# Side-chain swaps in a minibinder against a TetR family regulator

The target is a TetR family transcriptional regulator from Crocosphaera watsonii.

Target sequence: MPKPNKRPEIIIACQELLQKEGYQSLNMLAVAEKCEIAVSGLYYHFKNKDDLIKETIISYKNTFQSILTEIEREKDARKCLERLIDVYYLVLEPNNNKVCICVSLMNEFNTLPRPIIEELKSFCDLQVEWIVKVFQKTNPISQSEAAMLVAAFQNFMATARLRENAKYFKV

Starting binder: MEEEEEVDPEKVALYILTTLKIFGLDPDEIKILLKQQLNNSNFVRALKFKGFSDSIIQQFLSALRKILKELEEEEDEDD

Predicted complex (target, then binder):
């Protein structure tokens, strides 16, 4: 028997607010308003702000995994990396001040609860492991080298957005 | 299992440069971006989050500074 499920809409709203405003600024009232539900309806699905954020990271990671699976159909490892950088770039919305969840949350990581840190690490590991896999046949790189690349490009894209240099990263 | 894999920060820095060129940035744009990142505490924070030691981070930043210097010297020679 199906039941009404606002949970996916709430997660999408949380994701957008995290990308725009970050962890400290995230407000349960703002999420509820974006979904057009009462705050009590929000608390029906999630215990608190941190529970919602954790589930939002899990959802974002799953979507990202699907994108990576599609990208790896490209046989050229360099093209795969270019497509990953395009994904990081497409998250940038110059008119909306929107950045990747990883960048937003890492800027505040000293204040994040451990369960959120662990999900963020899991999401970062997904990207690192994917790069290692994609380069395996051509120019193998280590886990540590891939981690260094991911950190660099995520931050380079955030910097480019803040300077409104997004036009230089045209695909 | 607790031991960190070896990383060659100079190799990674050169790979980043090559990728930025392929993505379409010219030398002036790459210099600006490198200068911004080398002064960005959030970049260092992200590297620490990934588990890199202070020593490895400094080697990587040094490699990026070397690339920046080389780009600045090439532009001067063209003038």
């Amino acid at each position: 028997m199906p039941k009404p499920n606002k949970r996916p809409e709430i997660i999408i709203a949380c994701q957008e607010l995290l990308q725009k405003e970050g962890y400290q600024s995230l407000n349960m009232l703002a999420v509820a308003e974006k979904c057009e539900i009462a705050v009590s309806g929000l608390y029906y699905h999630f215990k608190n702000k941190d529970d919602l954020i954790k589930e939002t990271i899990i959802s974002y990671k799953n979507t990202f995994q699907s994108i990576l699976t599609e990208i790896e159909r490209e046989k050229d490892a360099r093209k795969c990396l270019e497509r990953l950088i395009d994904v990081y770039y497409l998250v940038l919305e110059p008119n909306n001040n929107k950045v990747c969840i990883c960048v937003s949350l890492m800027n505040e990581f000293n204040t994040l609860p451990r369960p959120i840190i662990e999900e963020l690490k899991s999401f970062c590991d997904l990207q690192v492991e994917w790069i290692v896999k994609v380069f395996q046949k051509t120019n193998p790189i280590s886990q540590s080298e891939a981690a260094m690349l991911v950190a660099a490009f995520q931050n380079f894209m955030a910097t480019a957005r803040l300077r409104e240099n997004a036009k230089y990263f045209k695909v | 299992m607790e031991e960190e894999e070896e990383v060659d920060p100079e190799k990674v820095a050169l790979y980043i440069l090559t990728t930025l060129k392929i993505f379409g940035l010219d030398p002036d744009e790459i210099k600006i971006l490198l200068k911004q990142q080398l002064n960005n505490s959030n970049f260092v924070r992200a590297l620490k989050f990934k588990g890199f030691s202070d020593s490895i981070i400094q080697q990587f930043l040094s490699a990026l500074r070397k690339i920046l210097k080389e780009l600045e010297e090439e532009e001067d020679e063209d003038d």

Every structure and effect reported here comes from computational prediction, not measurement.

## 1. E3N, Y15I and N42S

In the starting binder, loop residue Glu3 has no stable partner, Tyr15 in helix 1 lies against target Arg78 and Phe135, and Asn42 in helix 3 hydrogen-bonds to target Asn107. Together, the swaps are predicted to boost binding greatly, and this variant becomes the running best.

Asn3 hydrogen-bonds to target Ser144, Ile15 meets target Leu149, and Ser42 only grazes the surface. Binder Phe60 also reaches target Ala152. A closer hydrophobic fit may contribute, but no single swap can be credited.

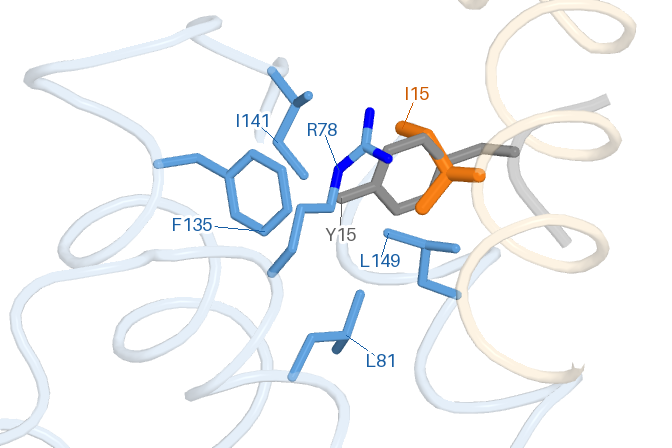
Y15I, with the old side chain gray, the new one orange, and target residues including Arg78, Phe135 and Leu149 blue. The close-ups each come from a single predicted structure, whose polar contacts are dashed; only those that persist from model to model count as bonds in the text.

## 2. I32D

Binder Ile32, in helix 2, has no consistent target contact. Aspartate here is predicted to be neutral, so the running best stands. Asp32 forms a salt bridge with target Arg163, whose value may be offset by the cost of stripping water from both charges.

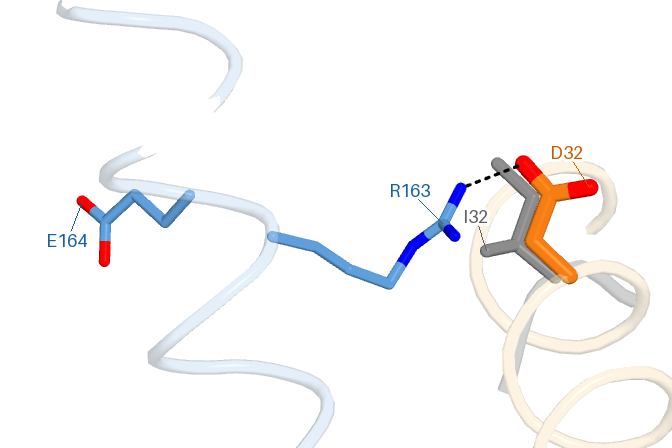
I32D with target Arg163 and Glu164.

## 3. I32L

The same unengaged Ile32 becomes leucine. Predicted binding is essentially unchanged, and isoleucine stays. Leu32 rests against target Arg163, suggesting that neither a charged nor a nonpolar contact there adds much.

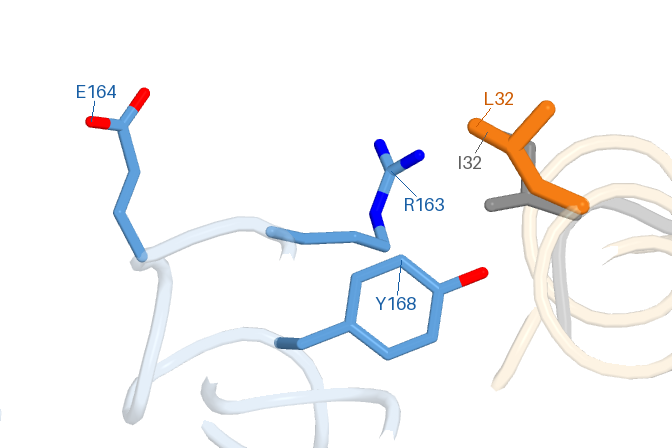
I32L with target Arg163, Glu164 and Tyr168.

## 4. I22E

Ile22, in binder helix 1, sits against target Glu82. The swap is predicted to be beneficial and enters the running best. Glu22 only brushes that like-charged residue, so the contacts do not explain the gain.

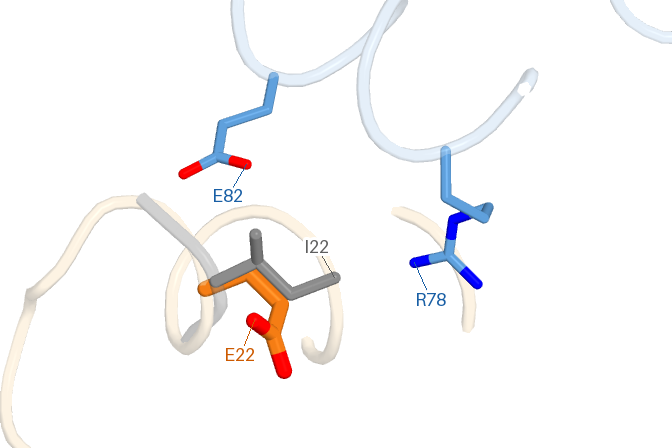
I22E with target Arg78 and Glu82.

## 5. K11G, L20F and F52I

In binder helix 1, Lys11 forms a salt bridge with target Glu145 and hydrogen-bonds to the target's Pro140 backbone, while Leu20 meets target Phe153 and Phe156. Binder loop residue Phe52 covers target Ser144, Ala147 and Met148. The combination is predicted to be neutral and is not kept.

Phe20 adds target Ile85 and Met157, but Gly11 loses the lysine's interactions and Ile52 gives up target Ser144. Added hydrophobic burial may balance these losses.

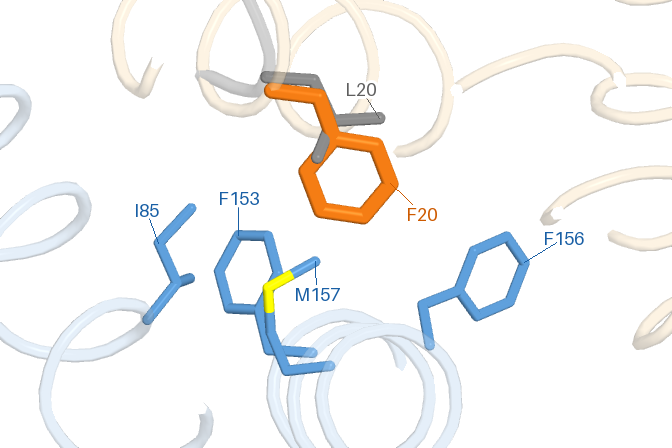
L20F with target Ile85, Phe153, Phe156 and Met157.

## 6. E6K, F49L and I56E

Binder loop residue Glu6 hydrogen-bonds through its backbone to target Ser142. Phe49 in helix 3 contacts target Met106, Phe109, Leu120 and Lys121, and Ile56 in helix 4 skims target Met148. The swaps leave predicted binding about level, and the running best is unchanged.

Lys6 keeps the backbone bond, which needs no particular side chain, and Glu56 remains peripheral. Leu49 loses target Leu120 and Lys121, perhaps compensated by new contacts from binder Glu5 and Leu47.

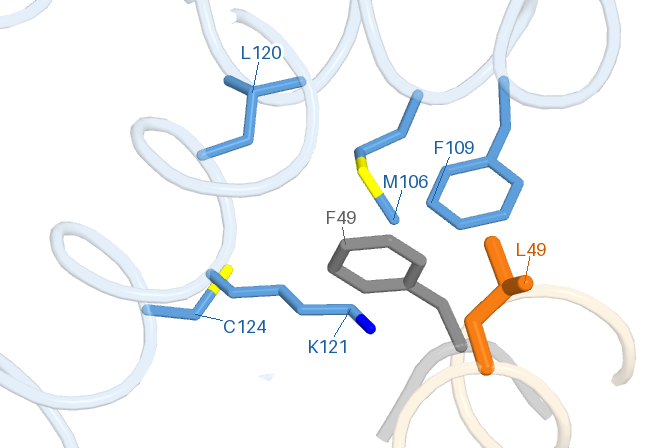
F49L with target Met106, Phe109, Leu120 and Lys121.

## 7. T19I, F23K and I32A

In binder helix 1, Thr19 touches target Leu81, Ile85 and Phe153, and Phe23 touches target Ile85, Asp86, Tyr89 and Met157. In the current model, binder Ile32 meets target Arg163. The predicted effect is neutral, and none of the swaps is retained.

Ile19 trades target Ile85 for Arg78 and Glu82, Lys23 forms a salt bridge with target Asp86, and Ala32 loses contact. Binder Glu22 also pairs with target Arg78. These charge pairs may make up for the lost aromatic packing.

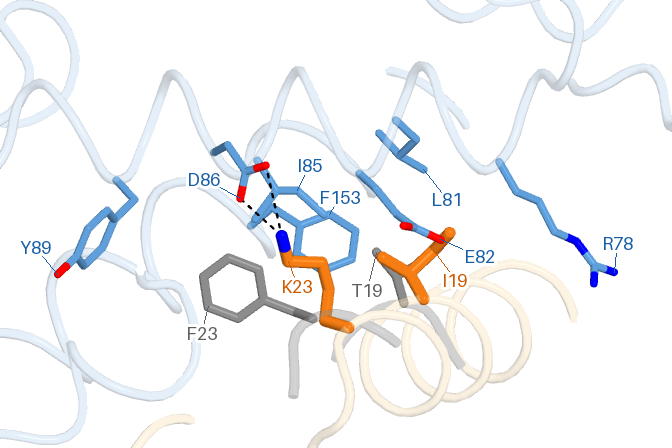
T19I and F23K with target residues including Arg78, Leu81, Glu82, Asp86 and Phe153.

## 8. K50F

Lys50, in binder helix 3, lies among target Cys124, Ala147 and Ala151. Phenylalanine is predicted to boost binding and is carried forward.

Phe50 keeps those neighbors and adds target Met106 and Val150. This patch is nonpolar and gives lysine no salt bridge, so the ring probably fills it better while avoiding a partly buried charge.

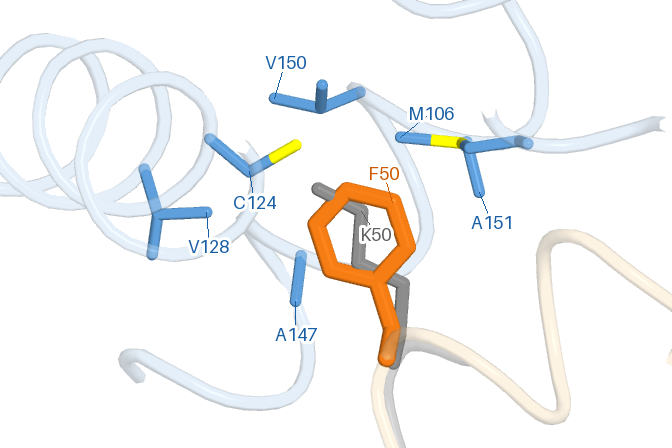
K50F with target Met106, Cys124, Ala147, Val150 and Ala151.

## 9. T19K, Q36S and N40T

Binder Thr19 contacts target Leu81 and Phe153, Gln36 in helix 2 leans on target Thr159 and Arg163, and loop residue Asn40 just reaches target Thr159. This variant is predicted to diminish binding and is dropped.

Lys19 retains only target Phe153, Ser36 keeps just a marginal contact with target Thr159, and Thr40 has no stable partner. A charge beside hydrophobic residues and reduced packing from helix 2 are both plausible causes.

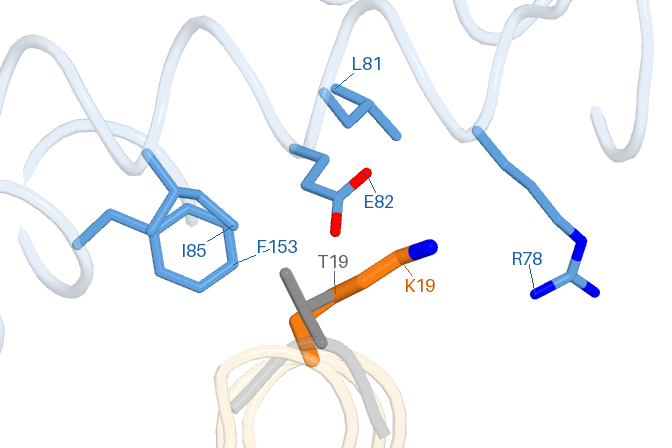
T19K with target residues including Leu81, Ile85 and Phe153.

## 10. I16Y, F49H and F52V

Ile16, in binder helix 1, nestles among target Leu149, Ala152, Phe153 and Phe156. Binder Phe49 spans target Met106, Phe109, Leu120 and Lys121, and binder Phe52 covers target Ser144, Ala147 and Met148. The set is predicted to be deleterious, so the running best holds.

Tyr16 hydrogen-bonds to the target's Ala152 backbone but loses target Leu149 and Phe156. His49 and Val52 also reach less of the surface. The new bond probably cannot repay the combined loss of packing.

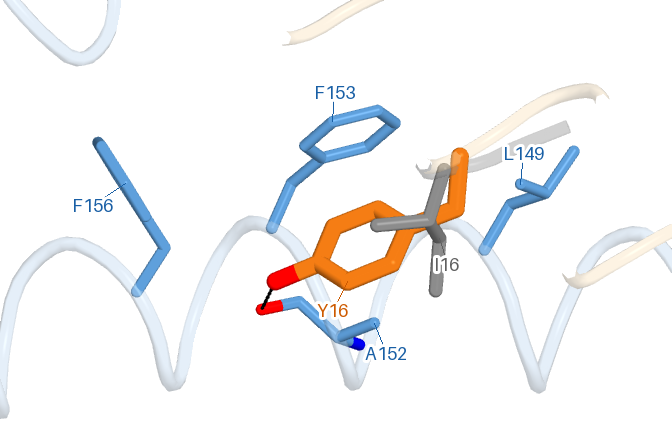
I16Y with target Leu149, Ala152, Phe153 and Phe156.

## 11. E2F, F23Y and S42Q

Binder loop residue Glu2 has no lasting contact, Phe23 rests on target Ile85, Asp86 and Tyr89, and binder Ser42 hydrogen-bonds to target Asn107. Binding is predicted to stay much the same, and the variant is set aside.

Phe2 reaches target Asp125, Val128 and Ala147. Tyr23 hydrogen-bonds to target Asp86 and the Lys170 backbone, while Gln42 touches target Asn107 without the former bond. The cost of ordering the binder's terminus may cancel some of the gains.

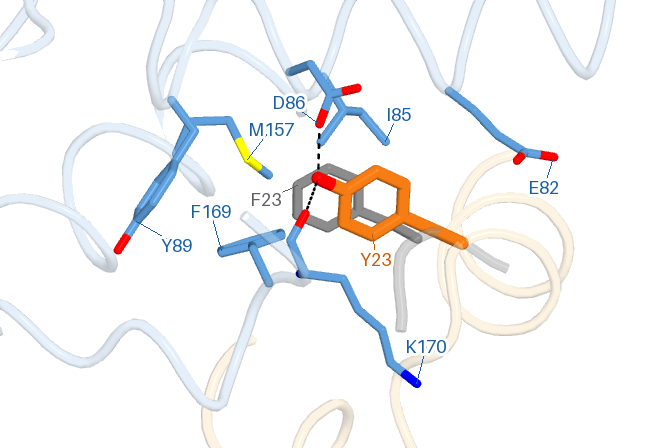
F23Y with target residues including Ile85, Asp86, Phe169 and Lys170.

## 12. M1I, P9R and L33N

The binder's terminal Met1 is unengaged, Pro9 in helix 1 grazes target Met148, and Leu33 in helix 2 contacts target Phe156, Thr159 and Ala160. These swaps are predicted to be neutral and are not adopted.

Neither Ile1 nor Arg9 holds a contact. Asn33 stays against target Phe156 and Thr159 and hydrogen-bonds to the former's backbone, which may explain why a polar residue is tolerated.

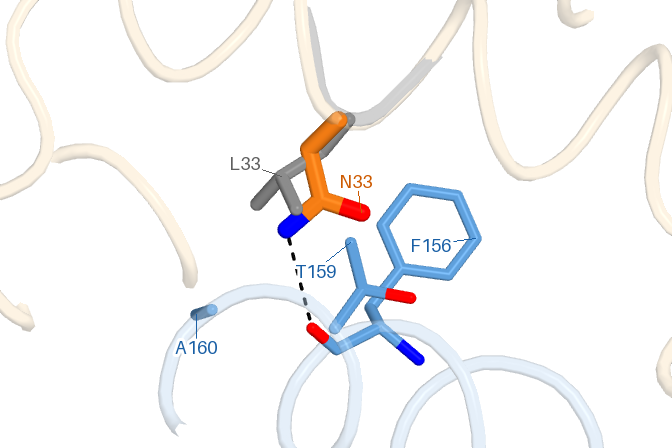
L33N with target Phe156, Thr159 and Ala160.

## 13. F23E

Binder Phe23, lying against target Ile85, Asp86 and Tyr89, is now swapped alone. The predicted effect is neutral, and phenylalanine remains.

Glu23 touches target Glu82 and Phe169, with its charge close to the target's acidic Glu82 and Asp86. The contacts do not explain why this goes unpenalized, but the ring appears dispensable.

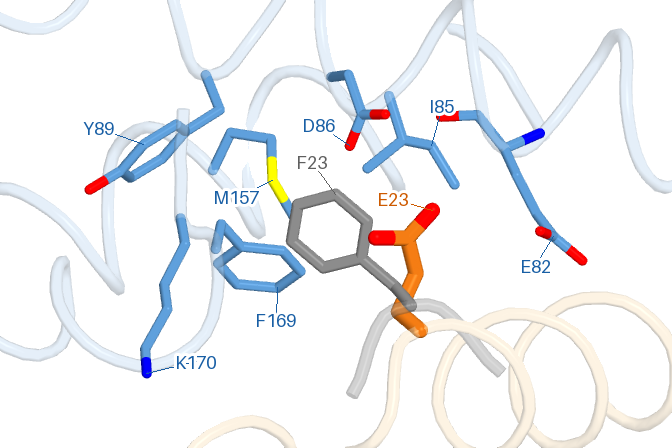
F23E with target residues including Glu82, Ile85, Asp86 and Phe169.

## 14. L25V, E29D and F43Y

Binder Leu25, in a loop, and Glu29, in helix 2, lack stable partners, while Phe43 in helix 3 meets target Ala152, Asn155 and Phe156. The swaps are predicted to diminish binding and are discarded.

Val25 makes only glancing contacts, and Asp29 hydrogen-bonds to target Tyr168. Tyr43 exchanges target Phe156 for Ala151, and binder Phe60 loses target Ala152. The added hydroxyl may disturb this largely nonpolar cluster, although its effect is not isolated.

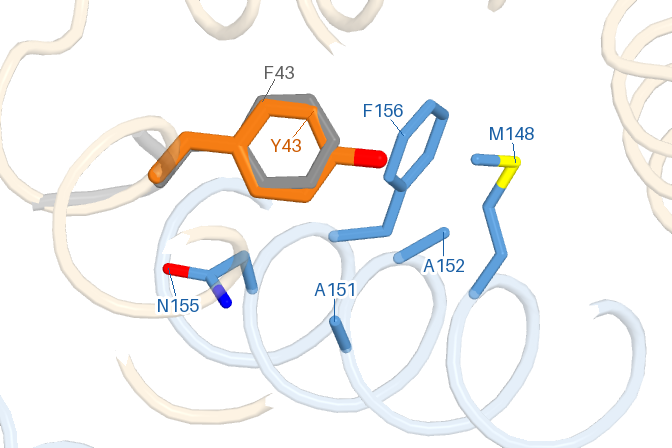
F43Y with target Ala151, Ala152, Asn155 and Phe156.

## 15. R45K

Arg45, in binder helix 3, lightly contacts target Asn107 and Phe109. Lysine is predicted to be neutral and is not kept. Lys45 is similarly marginal, near target Met106 and Asn107, consistent with a charge-preserving swap at the interface's edge.

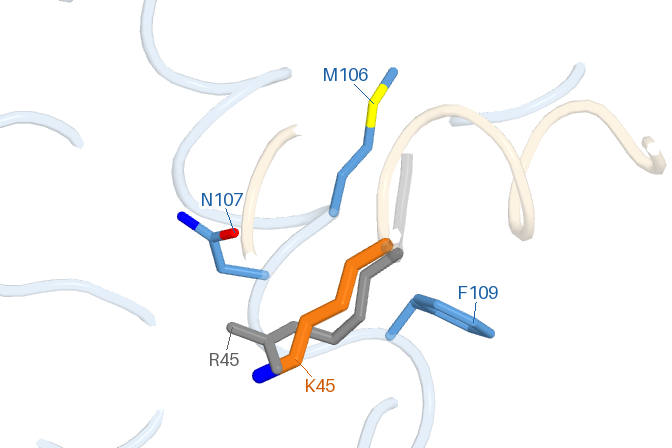
R45K with target Met106, Asn107 and Phe109.

## Final design

The overall best is variant 8, which carries E3N, Y15I, I22E, N42S and K50F and is predicted to bind far better than the starting design.

Final binder: MENEEEVDPEKVALIILTTLKEFGLDPDEIKILLKQQLNNSSFVRALKFFGFSDSIIQQFLSALRKILKELEEEEDEDD

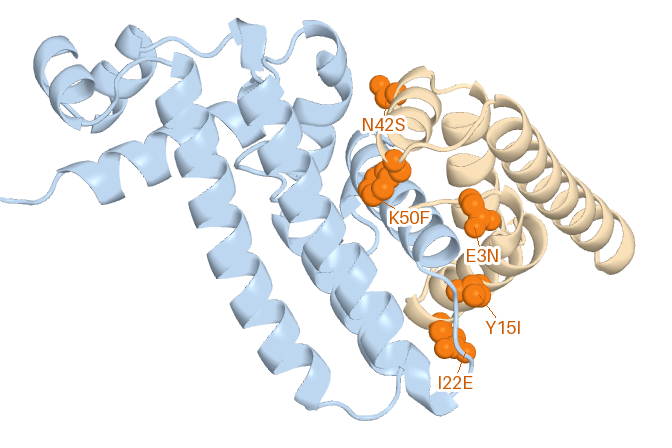
The final complex, with the target pale blue, the binder pale orange, and side chains that differ from the start as orange spheres.

## What the target wants from a binder

The predictions favor hydrophobic coverage of the target helix running through Ala147 to Phe156. Binder Val12, Ile15, Ile16 and Leu20 supply aliphatic side chains, and Phe43, Phe50, Phe52 and Phe60 supply rings, while Phe49 extends the interface toward target Met106 and Phe109. The clearest single lesson is the preference for phenylalanine over lysine at binder position 50.

Polar contacts border this core: binder Lys11 pairs with target Glu145, and binder Gln37, never varied, hydrogen-bonds to target Asn155 and Thr159. Glutamate is favored over isoleucine at binder position 22, for unclear reasons. Binder positions 23 and 32 accept varied chemistry, and extra salt bridges or hydrogen bonds there bring no evident predicted gain.

The predictions disfavor variants that put tyrosine at binder position 16 or 43, or lysine at 19. Each comes with other swaps, including smaller side chains at positions 36, 49 and 52 in some variants, so the caution is a general one: avoid adding polar groups to the hydrophobic core or thinning the packing around it.